A nanobody against A-type ATP synthase subunit E

The binder covered a patch of strands and loops, bordered by helices with acidic side chains, on subunit E of the A-type ATP synthase from Methanocella arvoryzae. All structures and binding outcomes described here were predicted by computation, and none was measured in an assay.

Target sequence: MGLDKVVKDIMDKAEADSRDITAKAAAEAAEIKKSAEAEAKQIIAAENARAEQAISKMRQRELSSAKLDVKKAKLNSEKDVLAETHEAFVRQLSTLPREKKADLLQKLVKLAKKDIPQGKIFTNAADADLVKDSGYEYGGNVKCIGGIVVTSVDGSVNLDYTFDSILEDVWTSSMKPVSDILFGSR

Starting nanobody: QVQLVESGGGMVQPGGSLRLSCAASGFTFRLYSMSWVRRAPGKGPEWVSTILRGAGFTNYADSVKGRFTISRDNAKNTLYLQMNSLKPEDTALYYCAAQRRPRSPPHWGQGTQVTVSS

Backbone model:
Amino acid sequence: MGLDKVVKDIMDKAEADSRDITAKAAAEAAEIKKSAEAEAKQIIAAENARAEQAISKMRQRELSSAKLDVKKAKLNSEKDVLAETHEAFVRQLSTLPREKKADLLQKLVKLAKKDIPQGKIFTNAADADLVKDSGYEYGGNVKCIGGIVVTSVDGSVNLDYTFDSILEDVWTSSMKPVSDILFGSR
Amino acid sequence: QVQLVESGGGMVQPGGSLRLSCAASGFTFRLYSMSWVRRAPGKGPEWVSTILRGAGFTNYADSVKGRFTISRDNAKNTLYLQMNSLKPEDTALYYCAAQRRPRSPPHWGQGTQVTVSS
């Protein structure tokens, strides 16, 4: 009766319990794996999104820097052309034929006479002889491209008709129109 | 706004020295001829000195020639007047003036007082 049946019942129950424990362990392992795979997928997606965002920000910074560099290069080139244009005007004034310079100085003397009937006249050293018949006492040299300075007898009225001053006034009033012709309006 | 602000005035004994400054703003300083003009008590304005925009030409009234030196610093937008060997007759309110073109009216400062007395 009895002992063989009791032993079999104990063994069958032990095997059933073993299969149940194994099945529960396998189910827990599968759930852990599924959760880990889902978490890994979320981590990869988040890192890909961060990488894309970082690349976009870096590209934006690189484009902004490149646009600034192009603008600076263009402004420097325009500045150089305007400076060369100004130097060309200075050279033209410095190399005026003597007859034209004498004519211009005579016109400036006439203008000065309207305000200062008597006084002193100043020129650069090279042009002193061109104004010897001006009706003014020669007062000395001034450092200039050309033109005249005229002072009243007591010195209280001073007329600066140097080519340097006239060019600067014309250049300042003409810089935008000259820039627009050379580079176009913005 | 164009502004000219004089400073450096004060009281000094005869034979002393002062340096006046005129700080300029609101215009392109280097393009202007600059002058000092003074007004003594009970008298009209008296021209003292002029420096042209290139700083290569200076001129002085006979009464101050050899004693006063006008100068400018275009980087600092400042005009100066160095006054040496001061006399009681130099006592006046000293103004700076800025003029762009020969026929244009000048811009004036408020003045700084110089008093030379024993």

Residues are numbered sequentially along each chain, without an antibody numbering scheme. In the starting model, the binder's CDR2 loop lay over target F122, V142, V149, T151, N158 and D160 and extended to the helix carrying S165, E168 and D169. CDR1 met that helix at E168, while CDR3 reached target D169, L159, Y161 and D115. Framework residue W47 rested against the target loop at G155 and S156. Each trial introduced one or more mutations into the best design so far, called the template.

Trial 1. R100L+R101H replaced neighbouring CDR3 arginines, both of which formed salt bridges with target D169. Predicted binding was greatly reduced, and the starting design remained the template. The mutant could not be placed reliably on the target, so its contacts were unknown. Removing so much positive charge beside an acidic helix was a plausible cause, although the trial did not separate the mutations.

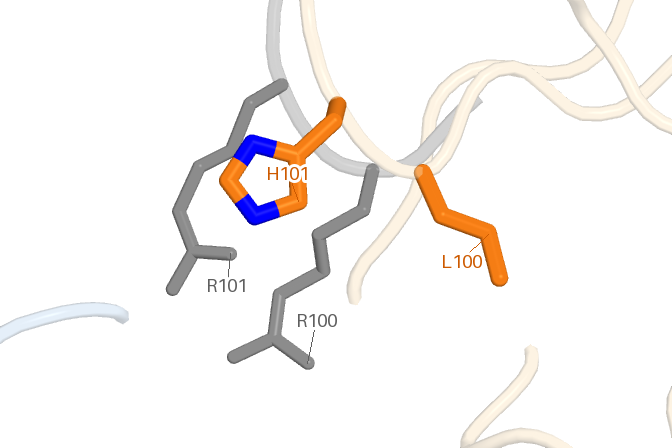
R100L+R101H, with the old binder laid onto the new pose, old side chains in gray and new ones in orange; target residues, blue in other close-ups, are too distant to appear. Each close-up shows one of several predicted models, with close polar atoms joined by dashes; the discussion ignores those that don't recur across predictions.

Trial 2. R100H changed only the first of those arginines paired with target D169. Predicted affinity was essentially unchanged, and the template was kept. The histidine made a hydrogen bond to D169, suggesting that a polar contact could stand in for the salt bridge while binder R101 was still present.

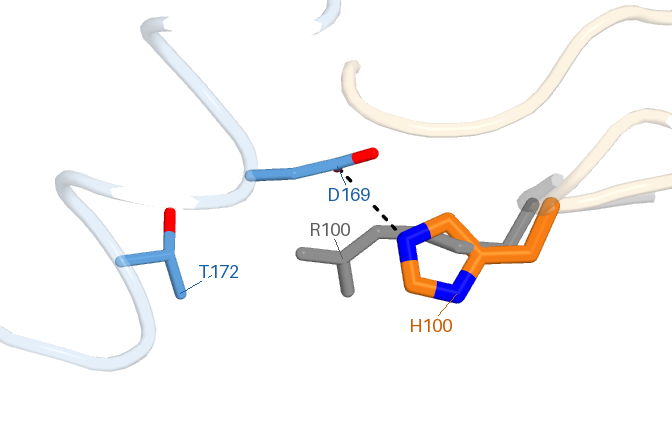
R100H with target D169 and T172.

Trial 3. R101D reversed the charge of the other CDR3 arginine that bridged to target D169. The modelled interaction was about as strong as before, and the mutation was not retained. The aspartate had no stable target contact. Binder P102 exchanged target Y161 for V157, and binder T50 lost its packing against target N158. The R101 salt bridge appeared dispensable, perhaps because binder R53 and R100 still engaged D169.

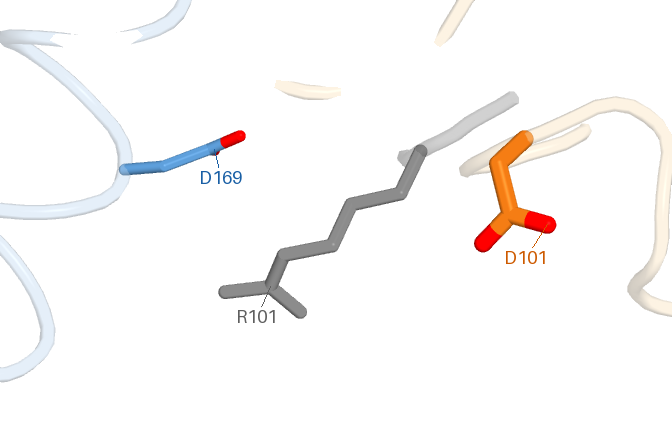
R101D with target D169.

Trial 4. A55T+T58A altered two CDR2 residues, neither of which touched the target consistently. Predicted binding stayed about the same, as did the template. T55 now lay against target V142 and T162, while A58 remained free. Binder L31, R53 and P102 lost packing contacts, and binder K65 approached the similarly charged target K120. The gains and losses may have cancelled.

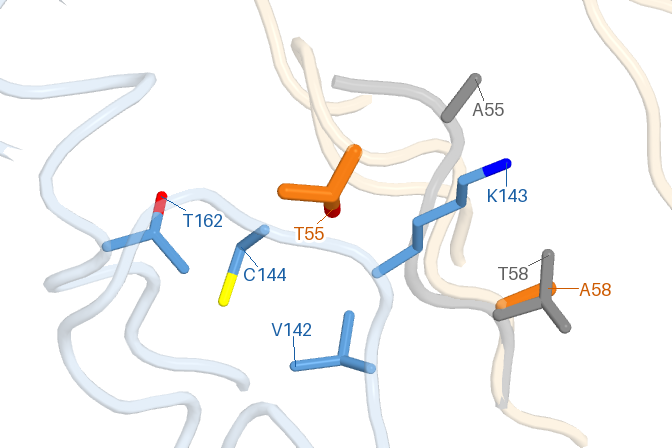
A55T+T58A with target V142, K143, C144 and T162, the old binder laid onto the new pose.

Trial 5. N59T replaced a CDR2 asparagine that only grazed target T151, G155 and N158. There was no appreciable change in predicted affinity, so the template kept its asparagine. The threonine formed a hydrogen bond to the backbone of target G155, and seemed to serve as a comparable polar residue beside this loop.

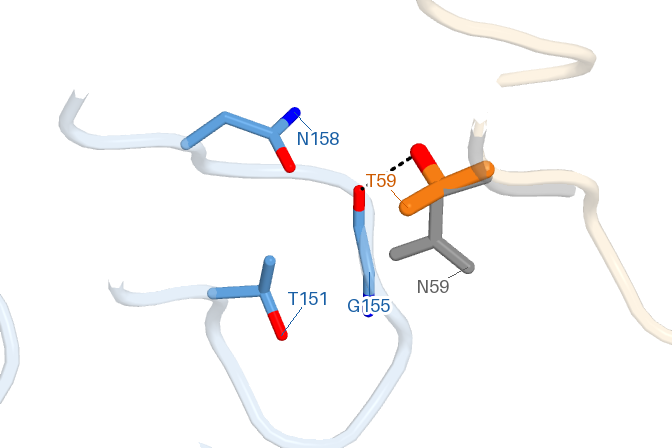
N59T with target T151, G155 and N158.

Trial 6. R30K put lysine in place of the CDR1 arginine that formed a salt bridge with target E168. Predicted binding was effectively unchanged, and the mutation was set aside. The lysine found no lasting partner, and binder L31 also left E168. Binder W47 gained contact with target D154 and a hydrogen bond to the G155 backbone, while binder K65 neared target K120. Either the E168 contacts contributed little or the new loop contacts compensated.

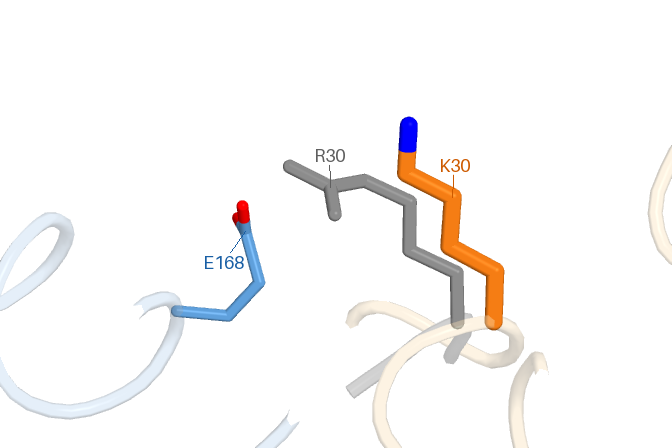
R30K with target E168.

Trial 7. P102V replaced the CDR3 proline that rested against target L159 and Y161. Predicted affinity increased, and the mutant became the template. The valine packed against target D115, V157 and L159, although binder L31 lost contact with target E168. A branched hydrophobic side chain probably suited the nonpolar surface around V157 and L159, and release from proline's backbone constraint may also have helped.

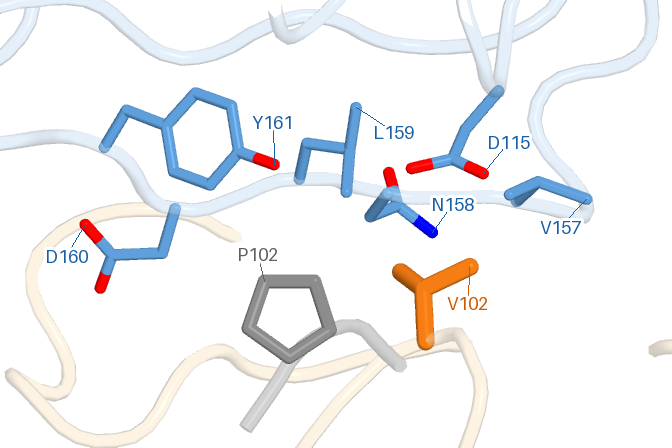
P102V with target D115, V157, L159, Y161 and their neighbours.

Trial 8. N59S shortened the CDR2 asparagine, which in the new template was hydrogen-bonded to the backbone of target G155. The modelled interaction got weaker, and the mutation was discarded. Serine only brushed target G155 and N158, so it may have been too small to engage the loop well. Renewed contact between binder L31 and target E168 did not compensate, nor did a hydrogen bond from binder R53 to target S165.

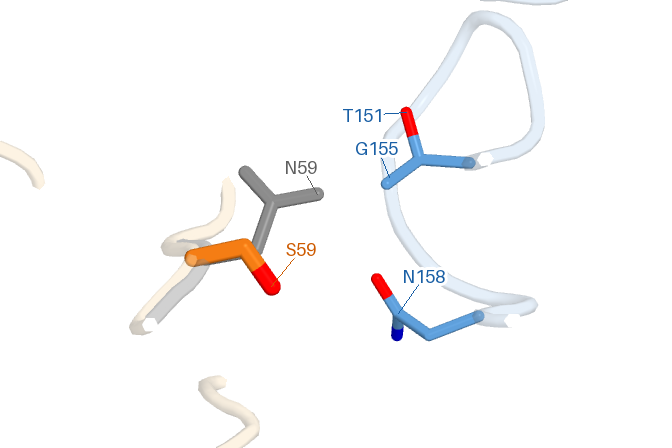
N59S with target T151, G155 and N158.

Trial 9. A55G removed the methyl group from a CDR2 residue with no persistent target contact. Predicted binding improved slightly, and G55 joined V102 in the template. The glycine made no stable contact either, so contacts did not explain the gain. Its greater backbone freedom may have eased the turn in CDR2.

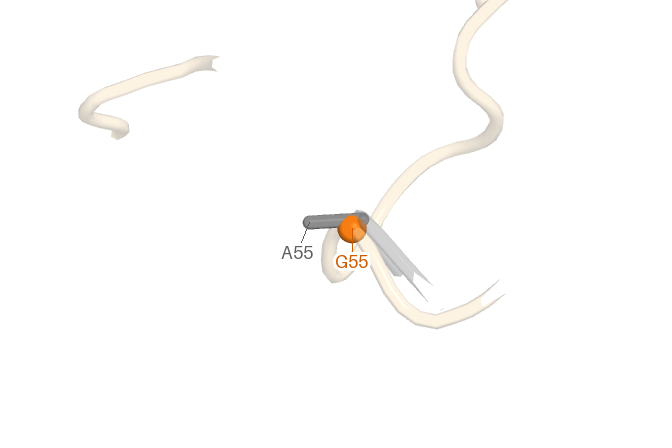
A55G, with no target residue near enough to be drawn.

Trial 10. F57L replaced the CDR2 phenylalanine whose ring lay across target F122, V142, V149 and T151. Predicted affinity decreased, and F57 was kept. Of those partners, leucine reached only F122. Nearby packing also rearranged, with binder L52 moving from target D160 to N158 and binder T50 losing N158. The smaller aliphatic side chain probably covered this largely hydrophobic patch less well than a flat ring.

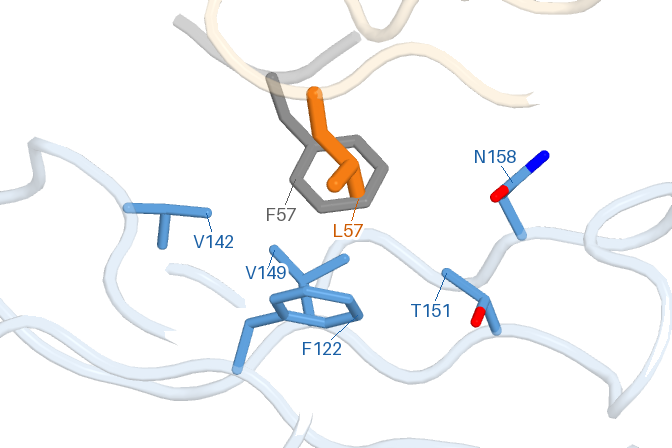
F57L with target F122, V142, V149, T151 and N158.

Trial 11. R53L+F57H changed that same phenylalanine together with the CDR2 arginine that touched target S165 and formed a salt bridge with D169. Predicted binding was about the same, and neither mutation was carried forward. The binder, however, shifted its pose. L53 made only glancing contacts, while H57 lay against target F122 and G140 and hydrogen-bonded to the N141 backbone. Binder T28 took over from R30 at target E168, and binder L31 and L52 found target D164 and F122, respectively. The new arrangement may have offset the losses, so it said little about either mutation in the original pose.

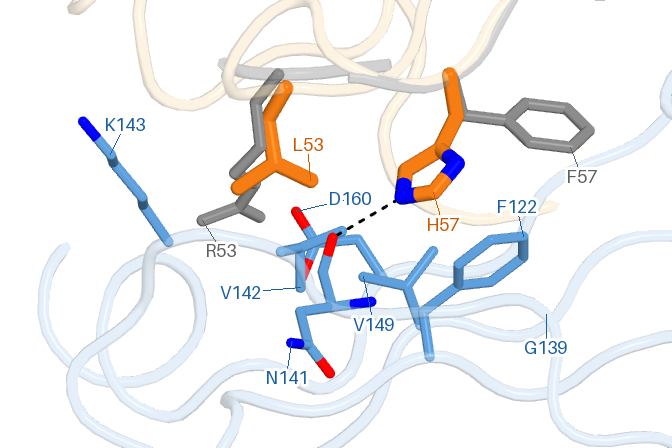
R53L+F57H with target residues including F122, N141, V142 and D160, the old binder laid onto the new pose.

Trial 12. G54L+R103K enlarged a CDR2 glycine that had no regular target contact and replaced the CDR3 arginine paired with target D115. The modelled interaction became weaker, and the template stood. L54 touched target D164, and K103 preserved the salt bridge. Binder R30 and V102 also gained contacts with target T172 and V157, respectively. These contacts did not account for the decline, which could not be assigned to either mutation alone.

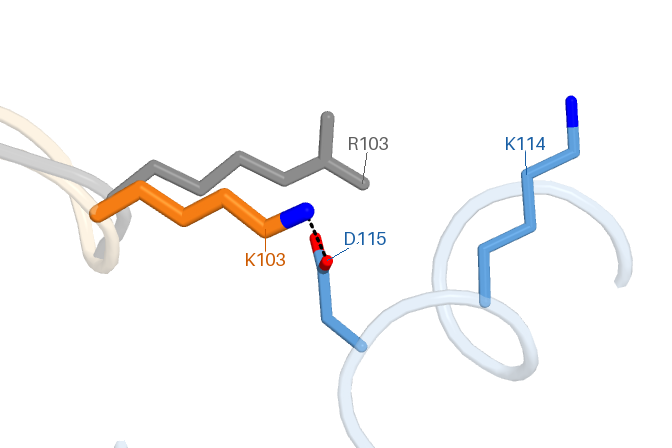
R103K with target K114 and D115.

Trial 13. R53Q substituted a neutral amide for the arginine that lay along target S165 and bridged to D169. Predicted affinity decreased sharply, and R53 stayed in the template. Glutamine only skimmed target D160 and S165, although binder R30 and V102 again reached target T172 and V157. In this pose, the length and charge of arginine appeared important for holding CDR2 against the acidic helix.

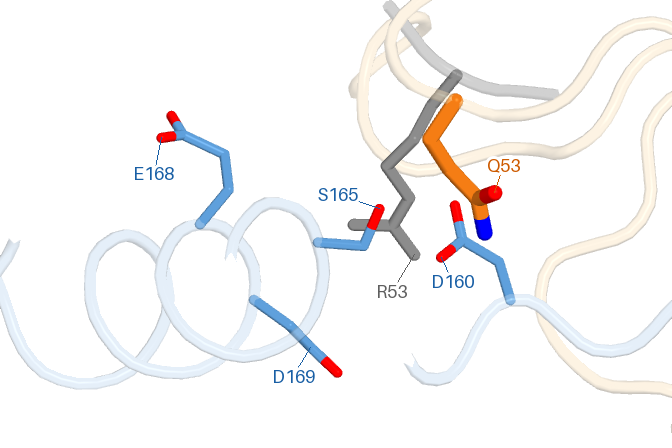
R53Q with target D160, S165, E168 and D169.

Trial 14. Q99R added a positive charge at a CDR3 position that lacked a stable target contact. It left predicted binding essentially unchanged and was not adopted. The arginine likewise found no partner, suggesting that extra charge offered little unless it could reach an acidic group.

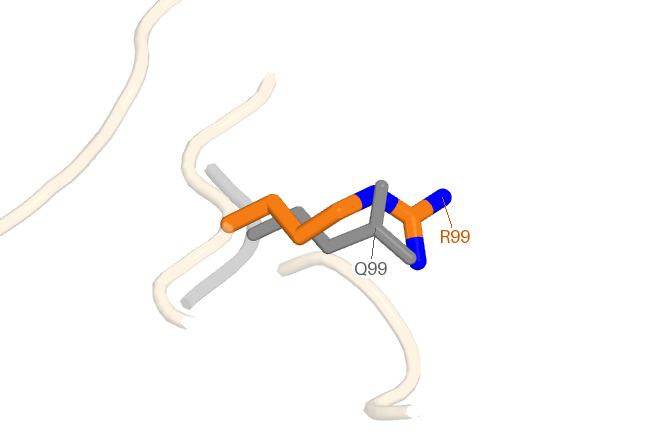
Q99R, with no target residue near enough to be drawn.

Trial 15. R53H+R103N replaced the arginines that formed salt bridges with target D169 and D115, respectively. The modelled interaction got much weaker, and both mutations were dropped. H53 packed against target S165 and hydrogen-bonded to it and to D160, but the D169 bridge was gone. N103 scarcely reached D115. Given trial 13, the loss of R53 was a likely contributor, although N103 could have added to the effect.

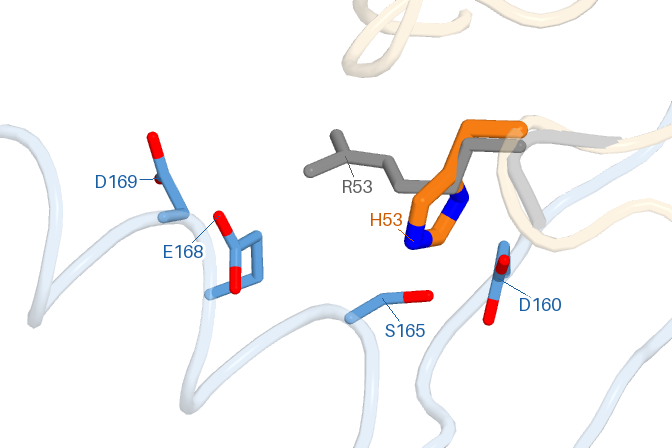
R53H with target D160, S165, E168 and D169.

Trial 16. N59H placed a ring where the template's asparagine lightly touched target T151, G155 and N158. Predicted binding was reduced, so N59 remained. Yet the histidine packed against all of these residues and hydrogen-bonded to N158 and the G155 backbone, while binder W47 and R53 also gained contacts. The fuller interface did not explain the outcome, though crowding or the cost of burying a polar ring was possible.

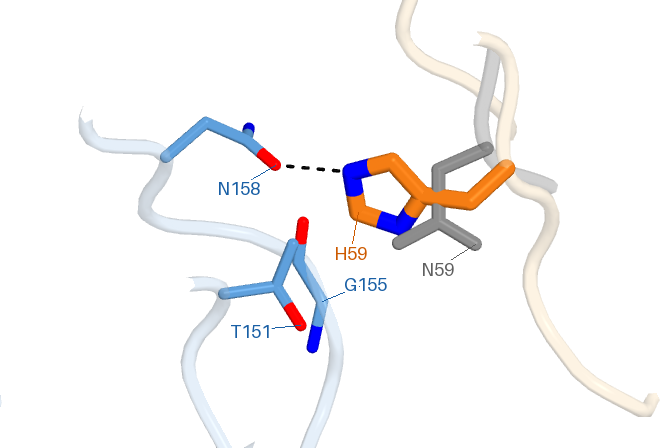
N59H with target T151, G155 and N158.

Trial 17. S33Q+R103H lengthened a CDR1 serine that had no consistent target contact and replaced the arginine bridging to target D115. Predicted affinity increased slightly, and both mutations entered the template. Q33 formed a hydrogen bond to the backbone of target N158, while H103 held D115 through a hydrogen bond. Glutamine's longer reach to the strand was a plausible benefit, but this trial alone could not apportion the gain.

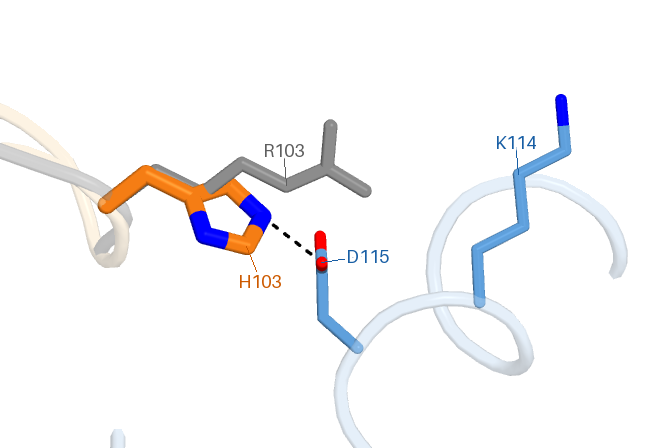
R103H with target K114 and D115.

Trial 18. H103R returned arginine to the position where histidine hydrogen-bonded to target D115, leaving binder Q33 in place. The modelled interaction was about equally strong, and the template kept H103. The salt bridge returned, binder L31 touched target T172, and binder N59 hydrogen-bonded to target N158. Because either residue served at position 103, the preceding small gain probably came from S33Q.

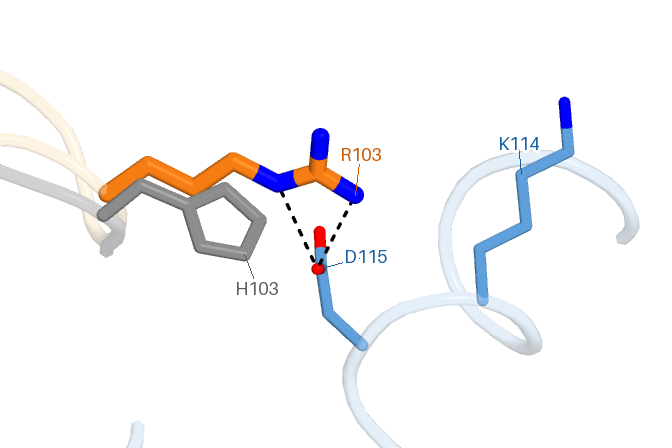
H103R with target K114 and D115.

Trial 19. L52R introduced a long, charged side chain in place of the CDR2 leucine seated against target V149 and D160. Predicted binding was greatly reduced, and the mutation was rejected. The arginine formed a salt bridge with target D160, hydrogen-bonded to T162 and the K143 backbone, and touched V142, but it no longer covered V149. The hydrogen bond from binder Q33 also moved from the backbone of target N158 to its side chain. The new polar contacts probably could not repay the lost hydrophobic packing and the cost of stripping water from a charged group.

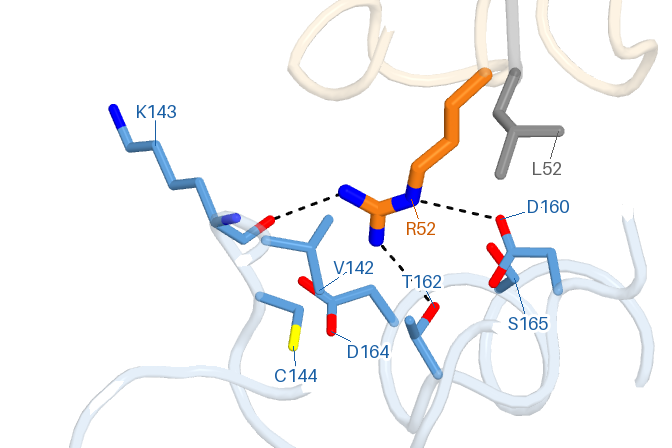
L52R with target V142, K143, D160, T162 and their neighbours.

The best design overall was the one from trial 17, carrying S33Q+A55G+P102V+R103H. Its predicted binding was greatly improved over the start, although confidence in the modelled interface was only moderate.

Final nanobody: QVQLVESGGGMVQPGGSLRLSCAASGFTFRLYQMSWVRRAPGKGPEWVSTILRGGGFTNYADSVKGRFTISRDNAKNTLYLQMNSLKPEDTALYYCAAQRRVHSPPHWGQGTQVTVSS

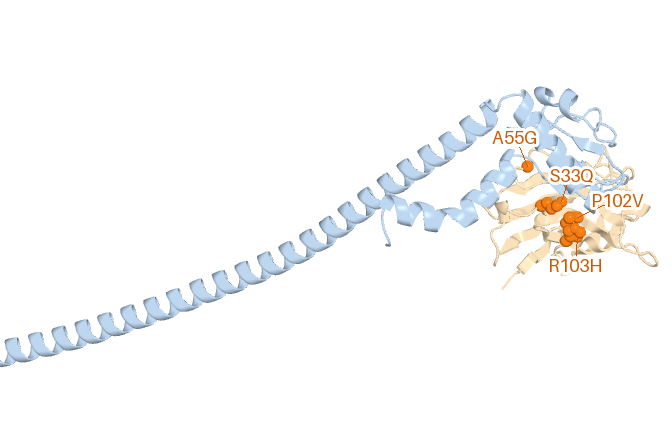
The final complex, with the target in pale blue, the binder in pale orange and the side chains that differ from the start as orange spheres.

The predictions favored a binder with a hydrophobic centre and well-placed polar contacts around it. In CDR2, that meant leucine at position 52 against target V149 and phenylalanine at 57 across target F122, V142, V149 and T151. It also meant arginine at 53 reaching target D169, a residue whose loss was tolerated only alongside F57H in a shifted pose. In CDR3, valine was favored over proline at 102 beside target L159, and either histidine or arginine at 103 suited target D115. Smaller predicted benefits came from glycine at 55 and, probably, from glutamine at 33 bonding to the target N158 backbone. Binder W47 and T50 also lay in the interface but were never varied.

The predictions argued against arginine at binder position 52, leucine at 57 and glutamine at 53. At 59 they favored asparagine or threonine over the smaller serine or bulkier histidine. Binder R30, R100 and R101 each tolerated a single substitution, but keeping at least one of R100 and R101 near target D169 appeared the safer choice. Added contacts alone were a poor guide to predicted affinity, especially when they came at the expense of hydrophobic packing on the target's strands.